Interviewer: The site is crowded with acidic side chains, with a few aromatic rings among them, so a binder must satisfy charges that are already comfortable in water. The target is immunity protein 22 of a Pseudomonas polymorphic toxin system: MGSNKIVSIWTANTNWEPSTLRDVMSPEHSDDGDFLGSEFSEAFSLGFIDDDTVEADKIEPTNSLIDAIDGCSYDFDIASDMKNKNTPLTEAPIDTIVAIYDYSFSGTPKTTKIRNNLFTYRGRFEYQ

The starting binder is a nanobody, numbered sequentially along its chain: QVQLQESGGGLVQAGGSLRLSCAGSGRSFRRRVVAWFRQAPGKEREFVSSISPDGGTTVYRDSVKGRFTIARDNAANAVYLQMNSLKPEDTAVYYCAAIDRKSKRPYWGQGTQVTVSS

How do they meet?

Designer: Every structure and binding change here is a model's prediction, not a measurement. The binder's CDR1 loop faces the target's D57, D70 and D75, while its CDR3 loop lies against the target's E55, S73 and Y74.

Interviewer: Each swap is in the binder, and the start is our working design. Is S28Y an upgrade?

Designer: No, it's a large predicted downgrade. S28, in CDR1, hydrogen-bonds to target D70 through both its side chain and backbone. Tyrosine may be too big for that arrangement, though the variant has no reliable pose to inspect.

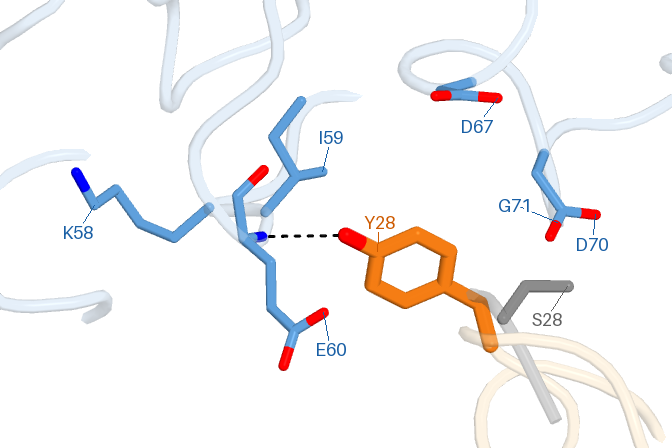
S28Y is shown near target D67, D70 and G71, with the old side chain gray, the new one orange and target residues blue. These views use one predicted model apiece and draw its polar contacts as dashes; the discussion ignores those that don't recur across predictions.

Interviewer: Tell me what D100E does to affinity.

Designer: It is predicted to lower it sharply. D100, in CDR3, rests against target S73 and hydrogen-bonds to the backbone of Y74, close to the like charge of D75. Glutamate keeps the charge, so its extra length is the likely trouble, but its placement is uncertain.

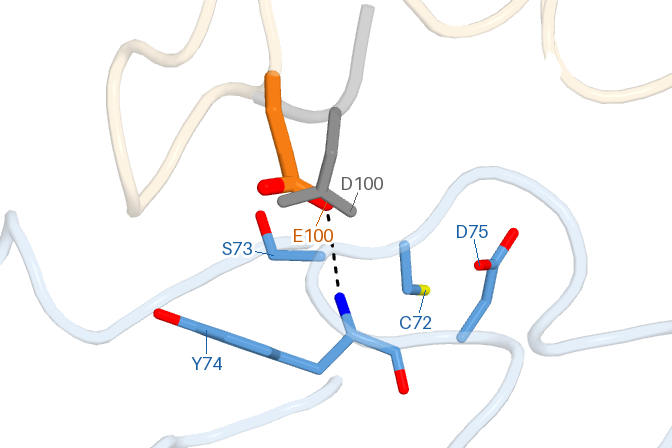
D100E is shown beside target S73, Y74 and D75.

Interviewer: How does S28R alter recognition of the target?

Designer: Modelled recognition worsens greatly. Arginine could in principle pair with target D70, yet no convincing complex emerges. Opposite charge apparently cannot replace serine's compact hydrogen bonding.

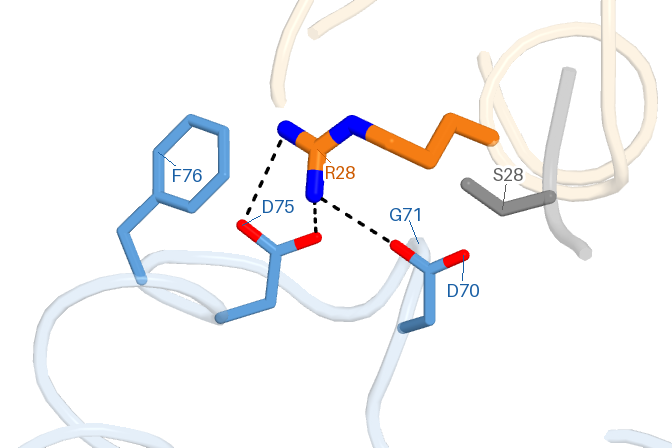
S28R is shown with target D70, D75 and F76.

Interviewer: Is S28I a favourable change?

Designer: No, the prediction is unfavourable, though less severely. Isoleucine has no hydroxyl to offer target D70, and the pose is again unsettled. All three replacements are larger than serine and remove its short polar reach, so either size or bonding could matter.

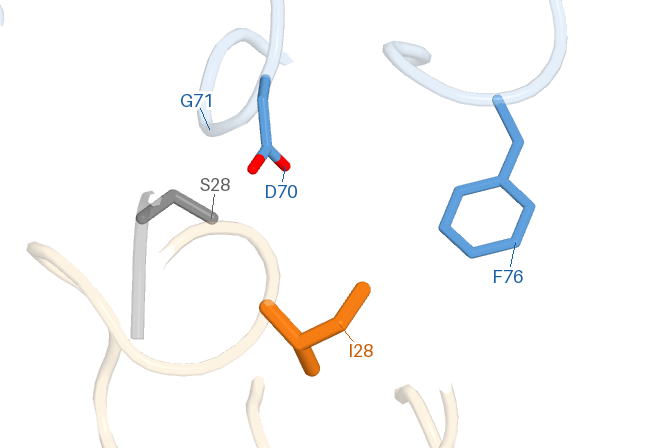
S28I is laid onto the earlier design's pose, near target D70, G71 and F76.

Interviewer: Rate G26I as positive, negative or null for affinity.

Designer: Negative, by prediction. G26, in CDR1, only grazes target D70, so contacts don't explain the loss, and the variant's docking is doubtful. Glycine may permit a loop shape that branched isoleucine resists.

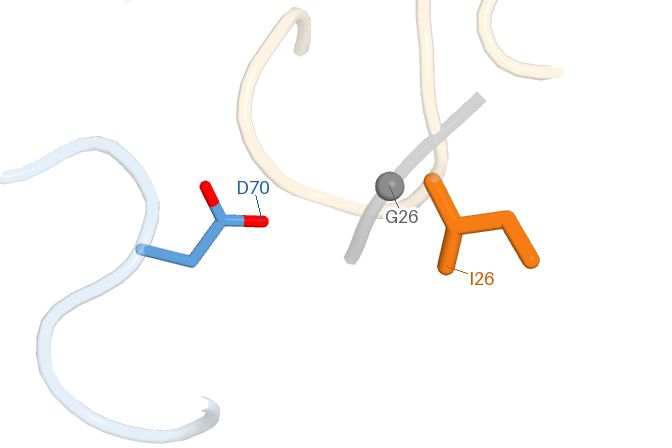
G26I is shown near target D70.

Interviewer: Is S103E an upgrade over the working design?

Designer: No, it's a steep computed downgrade. S103, in CDR3, sits against target Y74, whereas the glutamate variant finds no dependable fit. A longer, negative side chain is plausibly unwelcome on so acidic a surface.

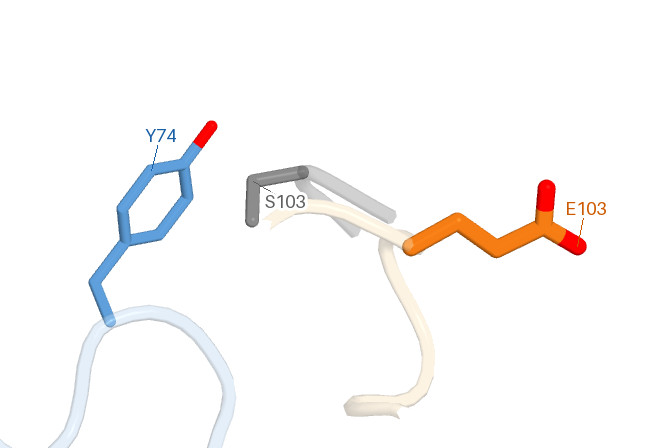
S103E is shown beside target Y74.

Interviewer: What does K102F do to affinity?

Designer: It raises predicted affinity, and the swap enters the working design. K102, in CDR3, hydrogen-bonds to the backbone of target D52 and lies against S73, Y74 and Y101. Phenylalanine gives up the D52 bond but keeps those neighbours and also reaches target T53, E55 and Y127. Its backbone retains a hydrogen bond to S73 and adds one to E55. The ring seems to fill this tyrosine-lined spot better than a flexible, charged chain.

Elsewhere, binder R31 gains a bond to the backbone of target A68, and binder S103 a backbone bond to target S73. Binder Q1 and R27 let go of target F76 and E60, respectively.

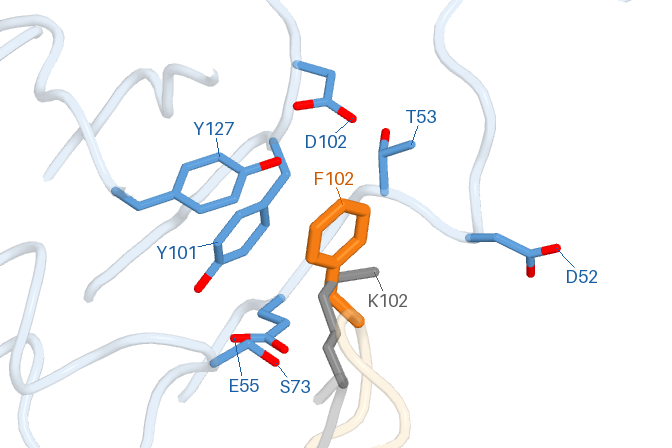
K102F is shown among target T53, E55, S73, Y101 and Y127.

Interviewer: How does R101Y alter recognition?

Designer: It worsens markedly in the model. In the working design, R101 of CDR3 leans on target E55 and forms a salt bridge with D57. Tyrosine cannot supply that charge, which may be why no clear binding mode appears.

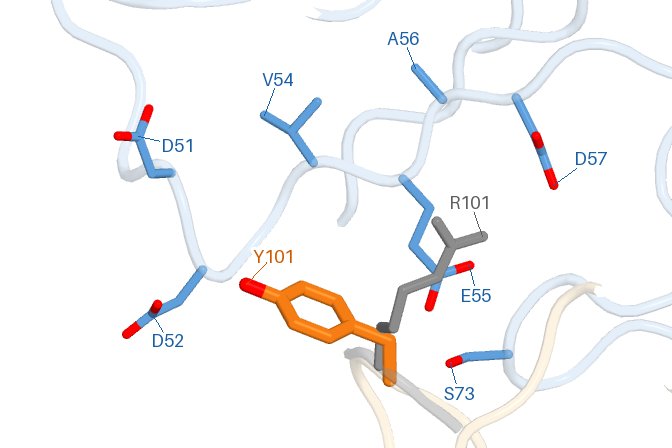
R101Y is shown with target E55, A56 and D57.

Interviewer: Could you say whether D100T is favourable?

Designer: It is predicted to be strongly unfavourable. Binder D100 now simply rests against target S73, and threonine leaves the pose unresolved. Removing an acid near an acidic target sounds helpful, and that contact hardly explains the loss. Since glutamate also fares badly, aspartate's exact shape may support the loop.

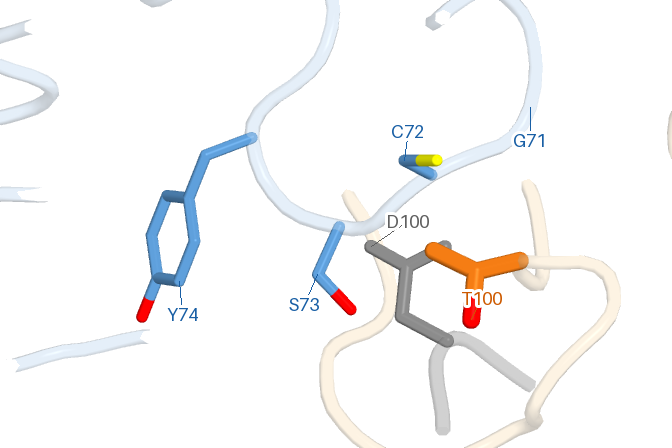
D100T is shown near target C72, S73 and Y74.

Interviewer: How would you rate R101G for affinity?

Designer: Strongly negative, as computed. Glycine removes both the chain that lies along target E55 and the charge that pairs with D57. It may loosen CDR3 too, though there is no trustworthy structure to check.

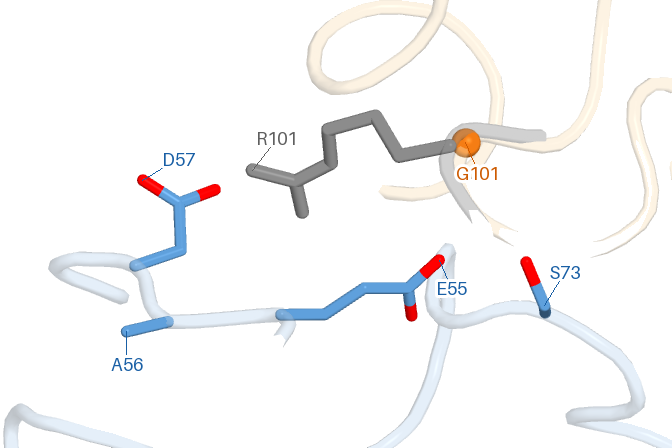
R101G is shown beside target E55, D57 and S73.

Interviewer: Is R27K an upgrade?

Designer: Yes, it's a predicted upgrade, and it is carried forward with K102F. R27, in CDR1, forms salt bridges with target D67 and D70 at this stage, while lysine keeps the charge but holds no lasting contact. The contacts don't explain the gain, but they suggest those bridges are dispensable.

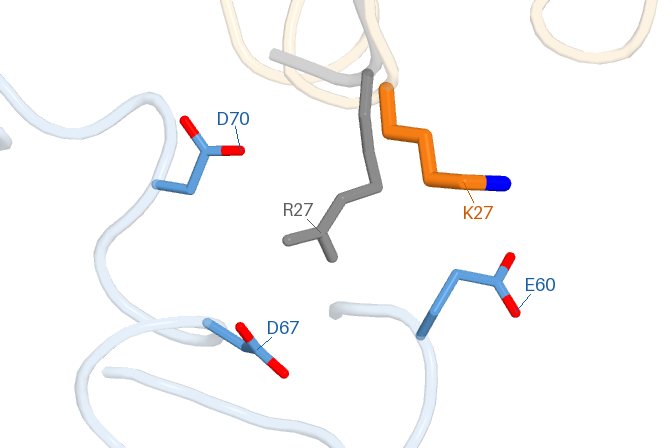
R27K is shown with target E60, D67 and D70.

Interviewer: Tell me what R31W does to affinity.

Designer: It lowers the expected affinity. R31, in CDR1, pairs with target D57, touches I59 and G71, and hydrogen-bonds to the backbones of A68 and D70. Tryptophan instead lies against target R22, M25, A56 and D57, and the binder shifts. Salt bridges from binder R32 to target D75 and from binder D54 to target R22 also disappear. The new packing apparently cannot repay the lost polar network.

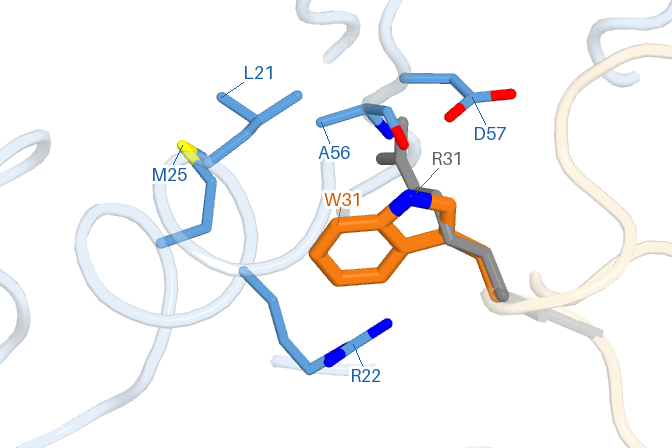
R31W is shown near target R22, M25, A56 and D57, with the old binder laid onto the new pose.

Interviewer: How does S103R change recognition?

Designer: Predicted recognition becomes much worse. Binder S103 now bonds through its backbone to target S73 as well as touching Y74, and arginine yields no credible arrangement. With both charges faring badly here, limited room is a better inference than repulsion alone.

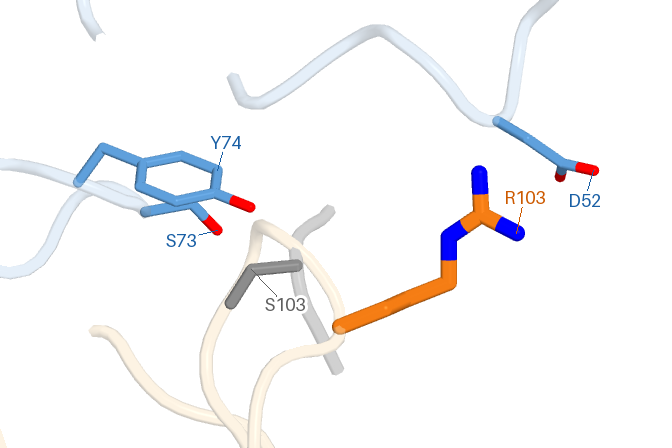
S103R is laid onto the earlier design's pose, beside target D52, S73 and Y74.

Interviewer: Is F102I favourable for binding?

Designer: No, it is modelled as unfavourable. Isoleucine keeps most of the ring's neighbours but loses target Y127 and the backbone hydrogen bonds to E55 and S73. Binder R101 also loses its salt bridge to target D57. Being hydrophobic seems insufficient without the ring's reach and flat shape.

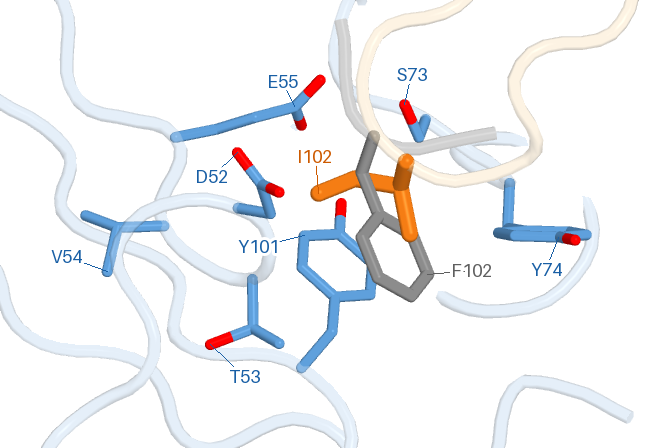
F102I is shown among target T53, E55, S73, Y74 and Y101.

Interviewer: Positive, negative or null for F102G?

Designer: Heavily negative for predicted affinity. All the ring's packing goes, leaving this position only a backbone bond to target S73. The binder moves, and its D54 parts from target R22. That suggests the ring anchors the wider interface.

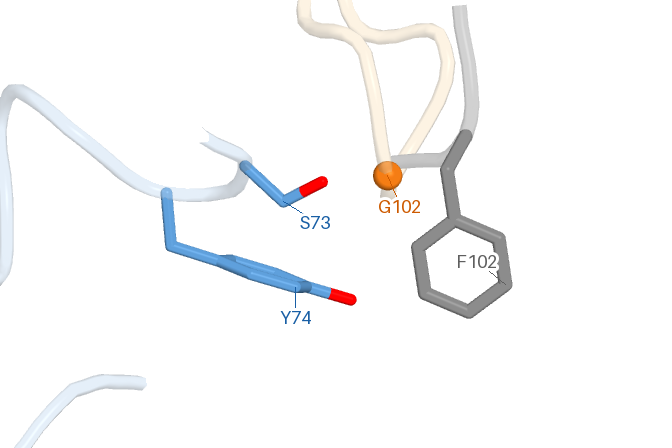
F102G is shown near target S73 and Y74, with the old binder laid onto the new pose.

Interviewer: Is R101L an upgrade in this round?

Designer: No, it's a major predicted downgrade, with no well-defined complex. Leucine might mimic arginine's packing against target E55, but cannot pair with D57. Aromatic, tiny and aliphatic replacements all lose, which points to the long, positive side chain as what matters.

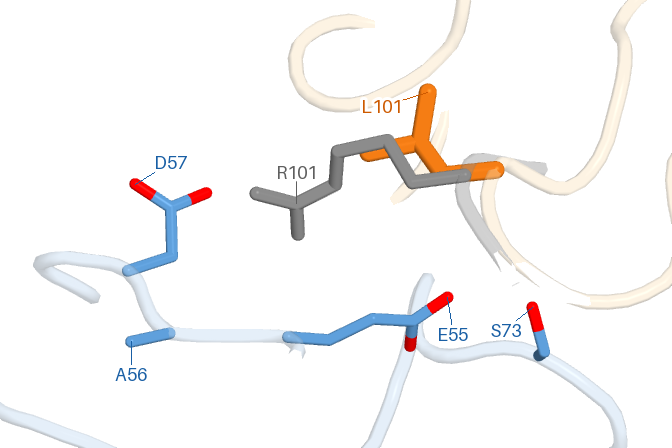
R101L is shown with target E55, A56 and D57.

Interviewer: What does R32K do to affinity?

Designer: It raises it in the prediction, so the swap stays. R32, in CDR1, forms a salt bridge with target D75, whereas lysine hydrogen-bonds to the backbone of target G71. Binder S28 also stops resting on target D70. Lysine's smaller charged tip may suit that backbone, though the exchange alone doesn't clearly account for the gain.

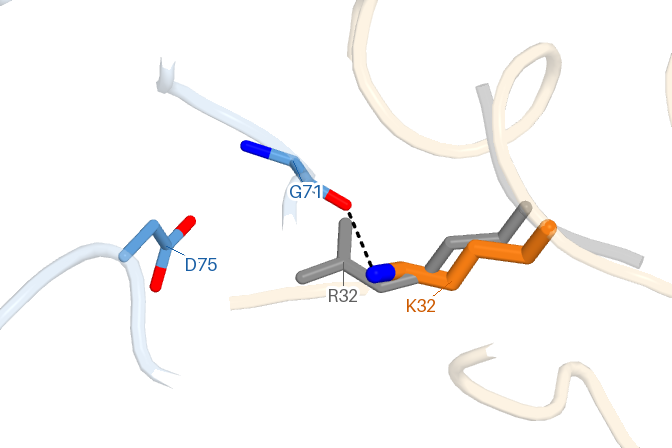
R32K is shown beside target G71 and D75.

Interviewer: Which design comes out best overall?

Designer: The one carrying R27K/R32K/K102F, which is predicted to bind far better than the start, with a confidently modelled interface. Its sequence is: QVQLQESGGGLVQAGGSLRLSCAGSGKSFRRKVVAWFRQAPGKEREFVSSISPDGGTTVYRDSVKGRFTIARDNAANAVYLQMNSLKPEDTAVYYCAAIDRFSKRPYWGQGTQVTVSS

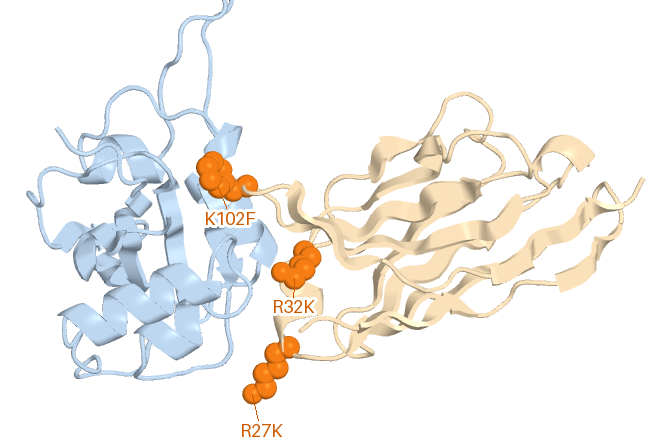
The whole final complex is shown with the target pale blue, the binder pale orange and the side chains of R27K/R32K/K102F as orange spheres.

Interviewer: So what does this target want from a binder?

Designer: The predictions favour an aromatic anchor with well-placed charges around it. Binder F102 supplies the ring, against target Y74, Y101 and Y127. Arginines at binder positions 31 and 101 both pair with target D57, and D54 in CDR2 pairs with target R22. Lysine is preferred to arginine at binder positions 27 and 32, even at the cost of salt bridges.

Beside the anchor, the predictions favour keeping aspartate at 100 and a small serine at 103, both against the target's S73 and Y74 loop. They argue against shrinking the ring, neutralising R31 or R101, or enlarging G26, S28 or S103, although the evidence for 26 and 28 comes only from the starting design. Acidic as this surface is, putting arginine in place of either serine sharply lowers predicted binding, so positive charge appears to help only where it fits.